Changing a minibinder against a mycobacterial anti-sigma factor antagonist

The target is an anti-sigma factor antagonist from Mycobacteriaceae.

Target sequence: MIPQRDDHTLVLQVTGDLDVLTAPTLATHLDIGLTGGPSVLIVDLTEVDFLSSAGISVLVETHRLTERADISLRVVADSPATSRPIRLMNVDEIIDLYPSMDEALRGR

Starting binder sequence: NRRKAKEYLYKYIFREAEELARKLRRKGYSLDEIRKILVETFKLFSEMLSDEDEIDPDFEELAKDAVDEALEYIEKEEANQ

Computed backbone of the complex, before any changes:
Amino acid sequence: MIPQRDDHTLVLQVTGDLDVLTAPTLATHLDIGLTGGPSVLIVDLTEVDFLSSAGISVLVETHRLTERADISLRVVADSPATSRPIRLMNVDEIIDLYPSMDEALRGR
Amino acid sequence: NRRKAKEYLYKYIFREAEELARKLRRKGYSLDEIRKILVETFKLFSEMLSDEDEIDPDFEELAKDAVDEALEYIEKEEANQ
Repeated sequence: MIPQRDDHTLVLQVTGDLDVLTAPTLATHLDIGLTGGPSVLIVDLTEVDFLSSAGISVLVETHRLTERADISLRVVADSPATSRPIRLMNVDEIIDLYPSMDEALRGR
Repeated sequence: NRRKAKEYLYKYIFREAEELARKLRRKGYSLDEIRKILVETFKLFSEMLSDEDEIDPDFEELAKDAVDEALEYIEKEEANQ
């Protein structure tokens, strides 16, 4: 459920590869988006074909930034290319993974 | 099953290193440059996770070994072309 209250949700959809070559672009988009002061940030990895440690590093840094700003970070990832490397490296202990956009929007 | 988890981790890091190395090779990077980029990337990742107390203590060593193996594989492949 998308909030229709005064709270606002920022959704950033990532496509293709999230690696050392593309992670800086995501970091830039996150910086710009967070300037708007959302209450919820959803990073949607549904269309990501490859997630490297550089991409995971951006997610962890985003977690640190959103925690300090009291913003709810939610990451949509449910594929061998995304949730598996995150869980293998125990980063799912740091960031909240959701299997779908629907679940991420509900926050559970 | 800590031993199996390390085997899966090594295989995943090797695959990541190989794929990134091939992309960087196509962009004209030397194998030496690629090694530095990948080792630094994994080192920074390891340091970040250490701050969160979530890192396998052997991660950095495993990553360096996997990177070296991946680059040797690519180097041998190129030598046969």

All structures and binding effects here are computed predictions, not laboratory measurements.

Q: The template is the best design so far, initially the starting binder. Would a variant with tryptophan in place of Ala5, valine in place of Tyr12 and tyrosine in place of Met48 bind better or worse?

A: Much worse, by prediction. In the binder's first helix, Ala5 grazes target Leu88, while Tyr12 hydrogen-bonds to the backbone of target Leu51 and lies against Pro85, Leu88 and Met89. Met48, in the second helix, meets target Ser57, Val60 and Arg64. The variant has no reliable placement, and no single change can be blamed.

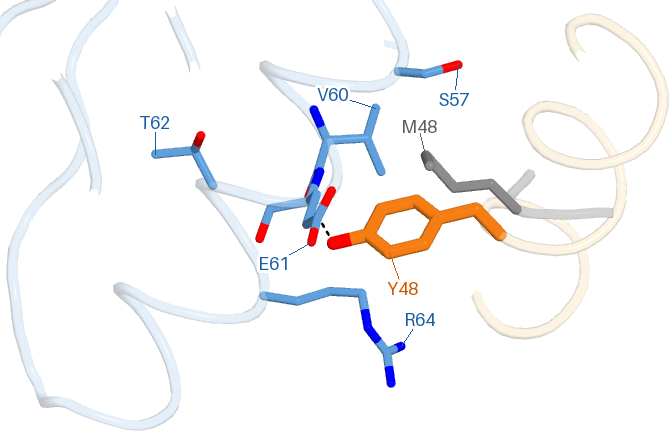
Tyrosine in place of Met48 near target Ser57, Val60 and Arg64, with the old side chain gray, the new one orange and target residues blue. The close-ups each come from a single predicted structure, whose polar contacts are dashed; the text follows the consensus of the predictions, so the two can differ.

Q: With phenylalanine in place of Leu9, is the binder a weaker or stronger partner?

A: Weaker, the prediction says. Leu9, in the first helix, touches target Leu88 and Met89, but the ring reaches only Met89. Binder Tyr8 takes over from Tyr12 against Leu88, and binder Glu52 loses its salt bridge to target Arg64. The larger side chain may shift how the binder sits.

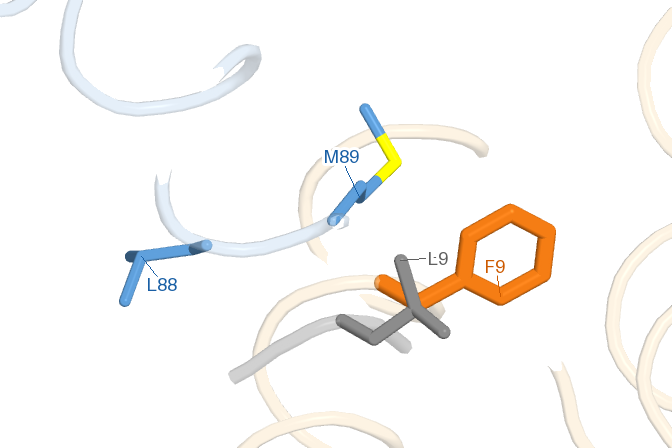
Phenylalanine in place of Leu9, with target Leu88 and Met89.

Q: Claim: isoleucine in place of Lys23, phenylalanine in place of Leu24 and glutamine in place of Glu52 make a better binder. Agree or disagree?

A: Disagree; predicted binding is far worse. In the template, first-helix Lys23 forms salt bridges with target Asp17 and Asp19, Leu24 touches target Leu21, and second-helix Glu52 pairs with target Arg64. Removing both charges may contribute, but no dependable complex emerges to show it.

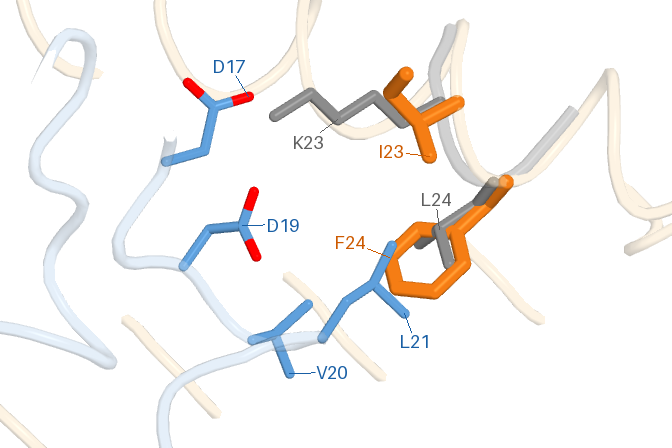
Isoleucine in place of Lys23 and phenylalanine in place of Leu24, laid onto the template's pose near target Asp17, Asp19 and Leu21.

Q: Is the binder worse with methionine in place of Tyr12?

A: Yes, it is predicted to bind worse. Its position on the target becomes uncertain. Methionine is hydrophobic but flexible, and probably replaces poorly the flat ring lying against target Pro85 and Leu88.

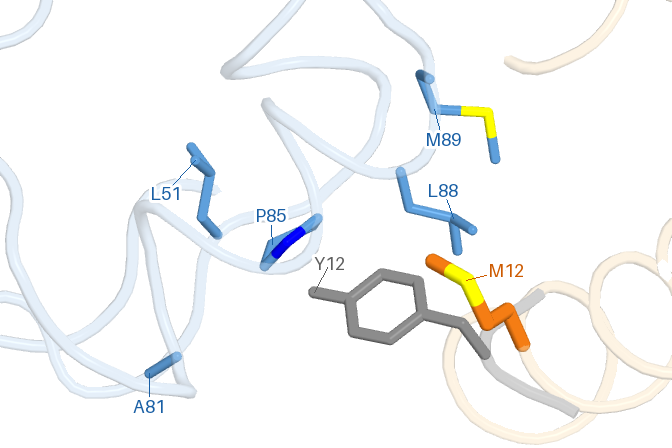
Methionine in place of Tyr12, with target Leu51, Pro85, Leu88 and Met89.

Q: Do isoleucine in place of Leu9 and arginine in place of Tyr12 make a better binder?

A: No, a worse one in the prediction. Both original residues cover target Leu88 and Met89. A differently branched side chain or a charge could disturb this greasy patch, but no convincing pose is found, and the two effects cannot be separated.

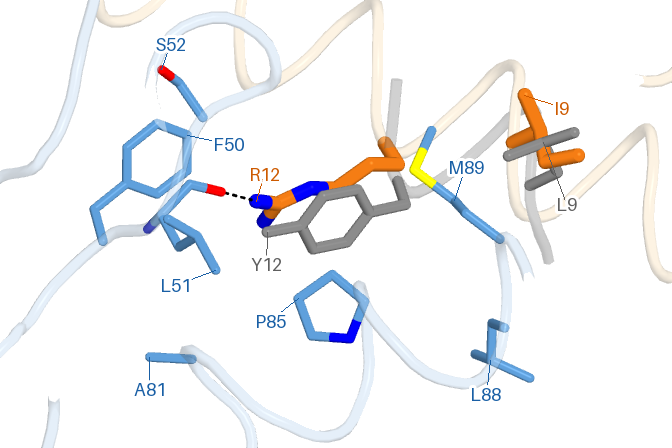
Isoleucine in place of Leu9 and arginine in place of Tyr12, with target Pro85, Leu88 and Met89.

Q: Tell me whether proline in place of Lys23 and leucine in place of Ile37 affect binding.

A: They seem to: computed binding weakens greatly. No clear pose remains. Ile37, in the second helix, only brushes target Val20. Proline is the likelier culprit, since it removes the lysine's salt bridges and tends to break helices.

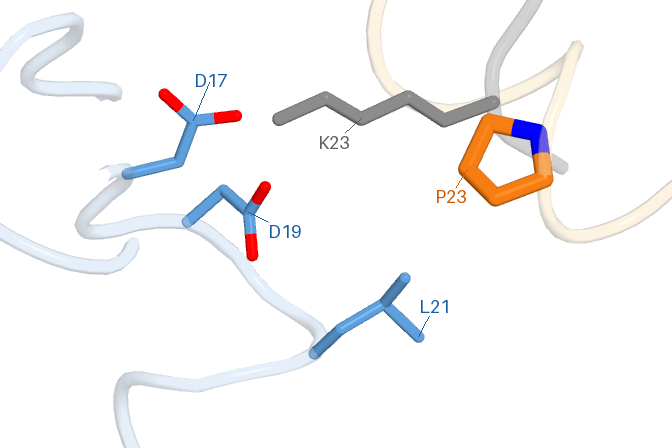
Proline in place of Lys23, with target Asp17, Asp19 and Leu21.

Q: Would the binder do better or worse than the template with asparagine in place of Lys23?

A: Far worse, as modelled. This change alone leaves the docking unresolved. Short, neutral asparagine cannot form salt bridges with target Asp17 and Asp19, which suggests that they need a long, positive partner. All three replacements of Lys23 fit that reading.

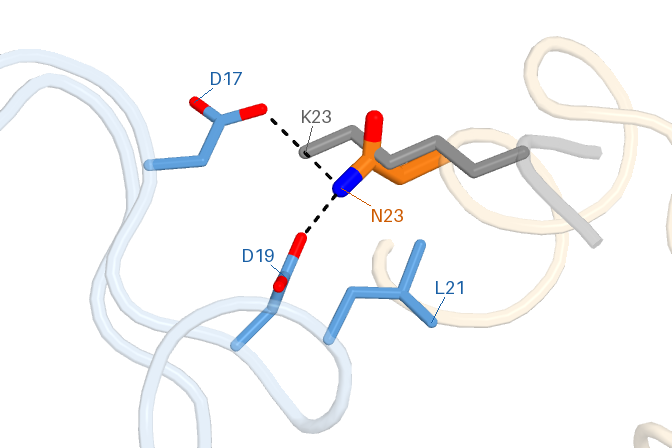
Asparagine in place of Lys23, with target Asp17, Asp19 and Leu21.

Q: Is a variant with histidine in place of Tyr8, isoleucine in place of Glu16 and tyrosine in place of Phe45 a weaker or stronger partner?

A: Much weaker, the calculation suggests. In the first helix, Tyr8 skims target Leu88, and Glu16 hydrogen-bonds to both backbone and side chain of target Ser53. Second-helix Phe45 rests against target Ser53, Ile56 and Met89. Isoleucine cannot make those bonds, and an added hydroxyl may crowd position 45, but without a trustworthy pose neither explanation is established.

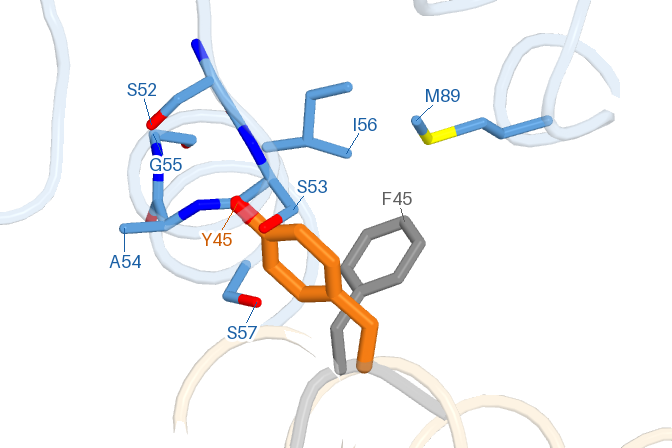
Tyrosine in place of Phe45, laid onto the template's pose near target Ser53, Ile56 and Met89.

Q: Claim: phenylalanine in place of Met48 makes a better binder. Agree or disagree?

A: Disagree; it is expected to bind worse. Methionine lies along target Ser57 and Val60, whereas the variant finds no settled position. A rigid ring may be too broad for this stretch of target helix.

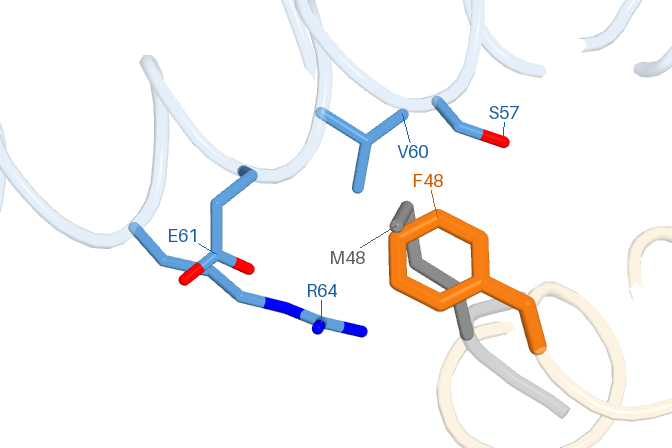
Phenylalanine in place of Met48, with target Ser57, Val60, Glu61 and Arg64.

Q: Is the binder worse with arginine in place of Leu24, alanine in place of Met48 and alanine in place of Asp51?

A: Yes, predicted binding is worse. The changes put a charge beside target Leu21, shrink the side chain facing target Val60 and remove second-helix Asp51's salt bridge to target Arg64. Any could matter, and the modelled complex is too uncertain to say which.

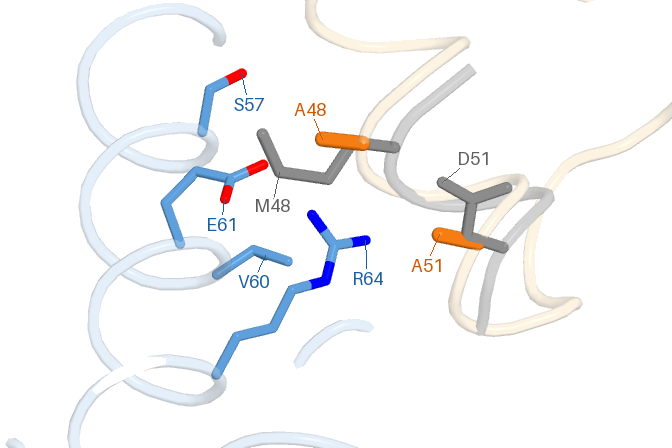
Alanine in place of both Met48 and Asp51, with target Ser57, Val60, Glu61 and Arg64.

Q: Does asparagine in place of Leu20 make a better binder?

A: Yes, a far better one by prediction. Leucine, in the first helix, lies against target Asp19 and Phe50. Asparagine instead touches target Val20 and hydrogen-bonds to its backbone. Binder Lys23 gains close contact with target Asp19 and Phe50, and Leu24 with target Val20. A small amide probably satisfies the backbone while letting its neighbors settle in. This variant becomes the template.

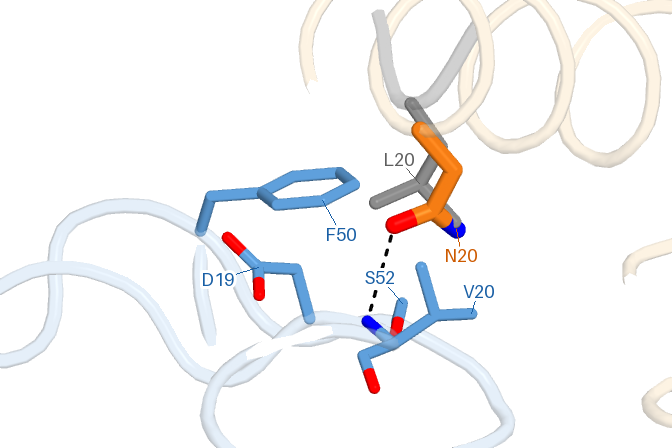
Asparagine in place of Leu20, with target Asp19, Val20, Phe50 and Ser52.

Q: Tell me whether valine in place of Ile55 affects binding.

A: It doesn't appear to, in the prediction. Neither side chain at this loop position keeps in contact with the target, so losing one carbon probably matters little. The template stays.

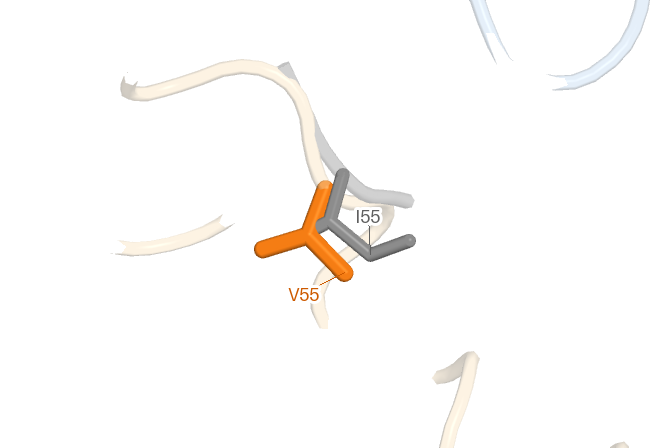
Valine in place of Ile55, with no target residue close enough to draw.

Q: Would a variant with leucine in place of Phe45 and arginine in place of Phe59 bind better or worse than the template?

A: Worse, according to the model. Leucine keeps Phe45's contacts and adds target Ser57. In the third helix, arginine trades Phe59's contact with target Met89 for a hydrogen bond to the backbone of target Leu88. The salt bridge from binder Glu52 to target Arg64 also goes. Losing two rings around Met89 may outweigh the gains, though neither change is tested alone.

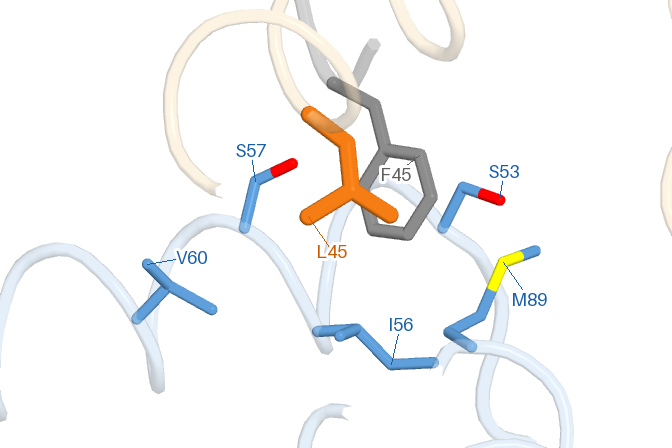
Leucine in place of Phe45, with target Ser53, Ile56, Ser57, Val60 and Met89.

Q: With lysine in place of Glu52, is the binder a weaker or stronger partner?

A: Apparently neither, as computed. Lysine gives up the salt bridge to target Arg64 and the contact with Ile94. Binder Leu49 now meets target Val60, and the backbone of binder Glu54 hydrogen-bonds to target Asn90, perhaps compensating. This salt bridge looks dispensable, though the template keeps Glu52.

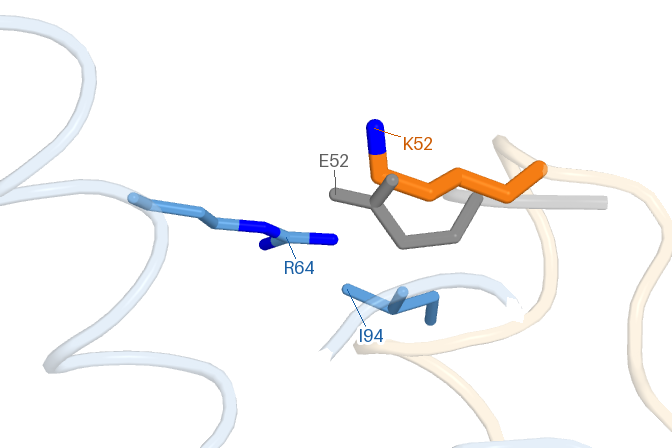
Lysine in place of Glu52, with target Arg64 and Ile94.

Q: Claim: valine in place of Ser50 makes a better binder. Agree or disagree?

A: Disagree; predicted binding is about equal. Neither residue at this second-helix position engages the target steadily. New contacts from binder Thr41 to target Val20 and from binder Glu54 to target Asn90 bring no evident benefit, and the template is unchanged.

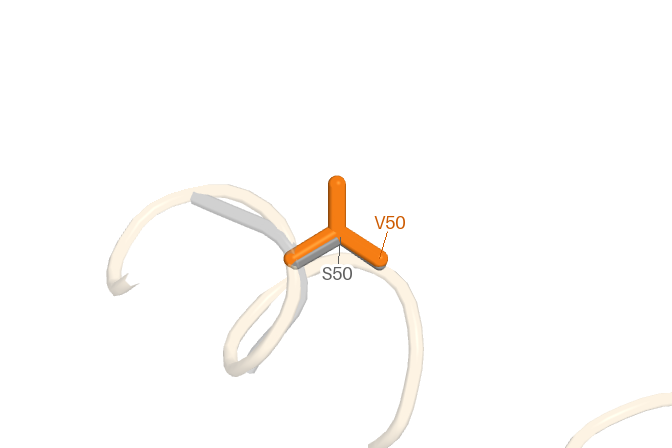
Valine in place of Ser50, with no target residue near enough to show.

Q: Is the binder worse with histidine in place of Tyr12, alanine in place of Lys27 and leucine in place of Met48?

A: No, it is predicted to bind better. Histidine keeps a ring against target Pro85 and Leu88, but loses Met89 and the hydrogen bond to Leu51. In the first helix, alanine retains only a trace of Lys27's contact with target Leu21. Leucine keeps methionine's contacts and adds packing against target Glu61 and Arg64. Binder Asn20 also reaches target Phe50. Leucine's fit may help, but the credit is shared, and all three changes enter the template.

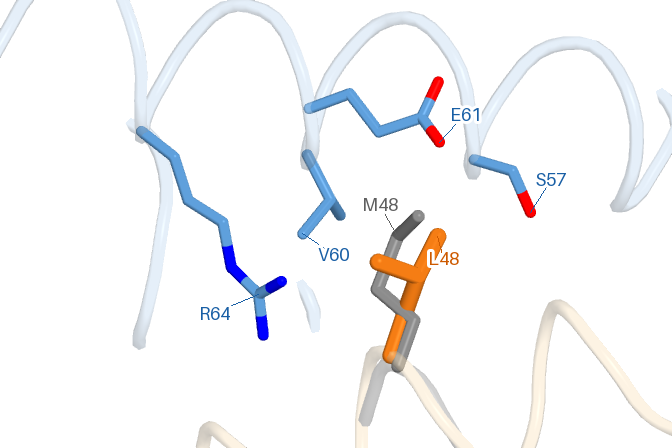
Leucine in place of Met48, with target Ser57, Val60, Glu61 and Arg64.

Q: Do alanine in place of Tyr8 and lysine in place of Glu16 make a better binder?

A: No, a much worse one is predicted. The variant cannot be placed reliably. Alanine removes a ring that now leans on target Leu88, and lysine cannot accept glutamate's hydrogen bonds from target Ser53. Both variants lacking Glu16 fare very poorly, though both also change Tyr8.

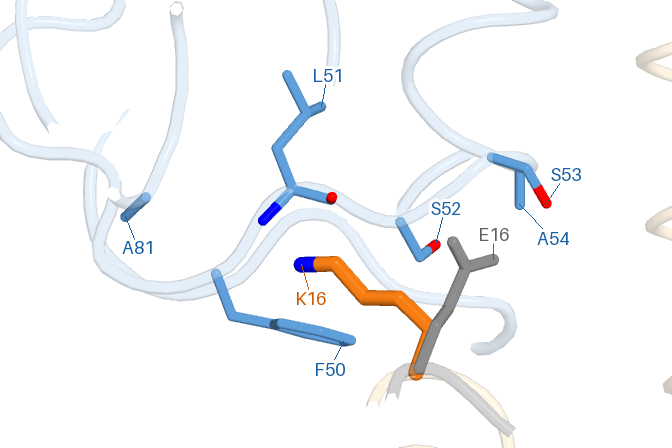
Lysine in place of Glu16, laid onto the template's pose near target Phe50, Ser52 and Ser53.

Q: Tell me whether tyrosine in place of Phe42 and leucine in place of Glu54 affect binding.

A: They seem to: computed binding improves. Either ring at second-helix position 42 touches target Ser53. Glu54, in a loop, sits near the like charge of target Glu93. Leucine removes that repulsion, keeps contact with Glu93 and Ile94, and adds target Val91 and Asn90, with a backbone hydrogen bond to the latter. This plausibly outweighs the lost links from binder Leu48's backbone to target Arg64 and from Leu49 to target Val91, although leucine is not tested alone. Both changes join the template.

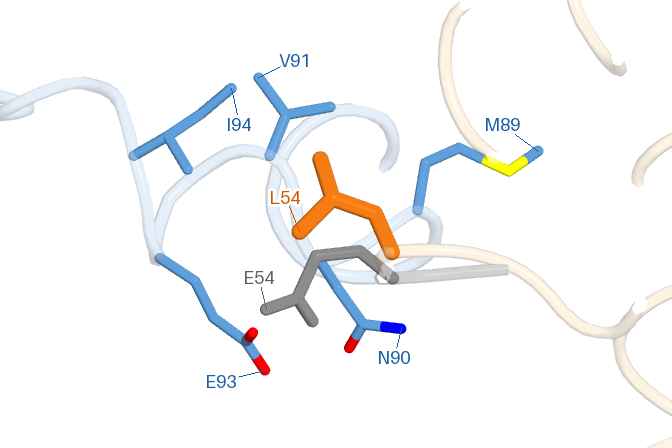
Leucine in place of Glu54, with target Asn90, Val91, Glu93 and Ile94.

Q: Would a variant with serine in place of Asn1 and valine in place of Ile74 bind better or worse than the template?

A: Neither; the prediction is about the same. These positions, at the chain's start and in the third helix, make no lasting target contact before or after. Binder Ile13 loses touch with target Met89 at no apparent cost. The template stays.

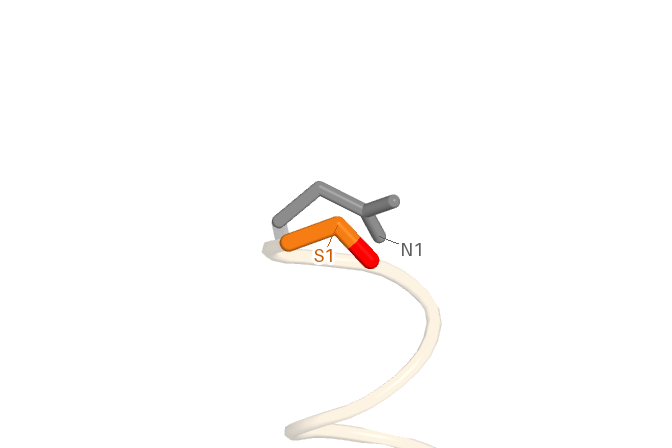
Serine in place of Asn1, with no target residue within drawing range.

The best design overall carries His12, Asn20, Ala27, Tyr42, Leu48 and Leu54. It has a confidently modelled interface and is predicted to bind far better than the starting binder.

Final binder sequence: NRRKAKEYLYKHIFREAEENARKLRRAGYSLDEIRKILVETYKLFSELLSDEDLIDPDFEELAKDAVDEALEYIEKEEANQ

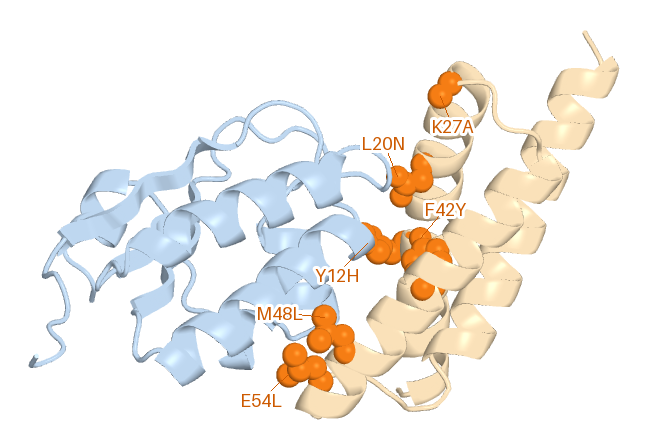
The final complex, with the target pale blue, the binder pale orange and side chains that differ from the start as orange spheres.

Along the binder's first helix, the predictions favor a long, positive side chain at 23 for target Asp17 and Asp19, and a small amide at 20 for the backbone of target Val20. Single changes support both. They also favor leucine at 9 and a ring at 12 over the target's hydrophobic Pro85, Leu88 and Met89 patch. Glutamate at 16, bonded to target Ser53, looks worth keeping, on evidence from combined changes only.

Further along, with the same caution, the predictions favor phenylalanine at 45 and 59 around target Met89, leucine at 48 against target Val60, and an uncharged, hydrophobic residue at 54 beside target Val91, Glu93 and Ile94. They argue against bulky rings at 9 or 48, losing the ring at 12, and removing the charge at 23. Reversing the charge at 52, or making the changes tried at 1, 50, 55 and 74, has little predicted effect.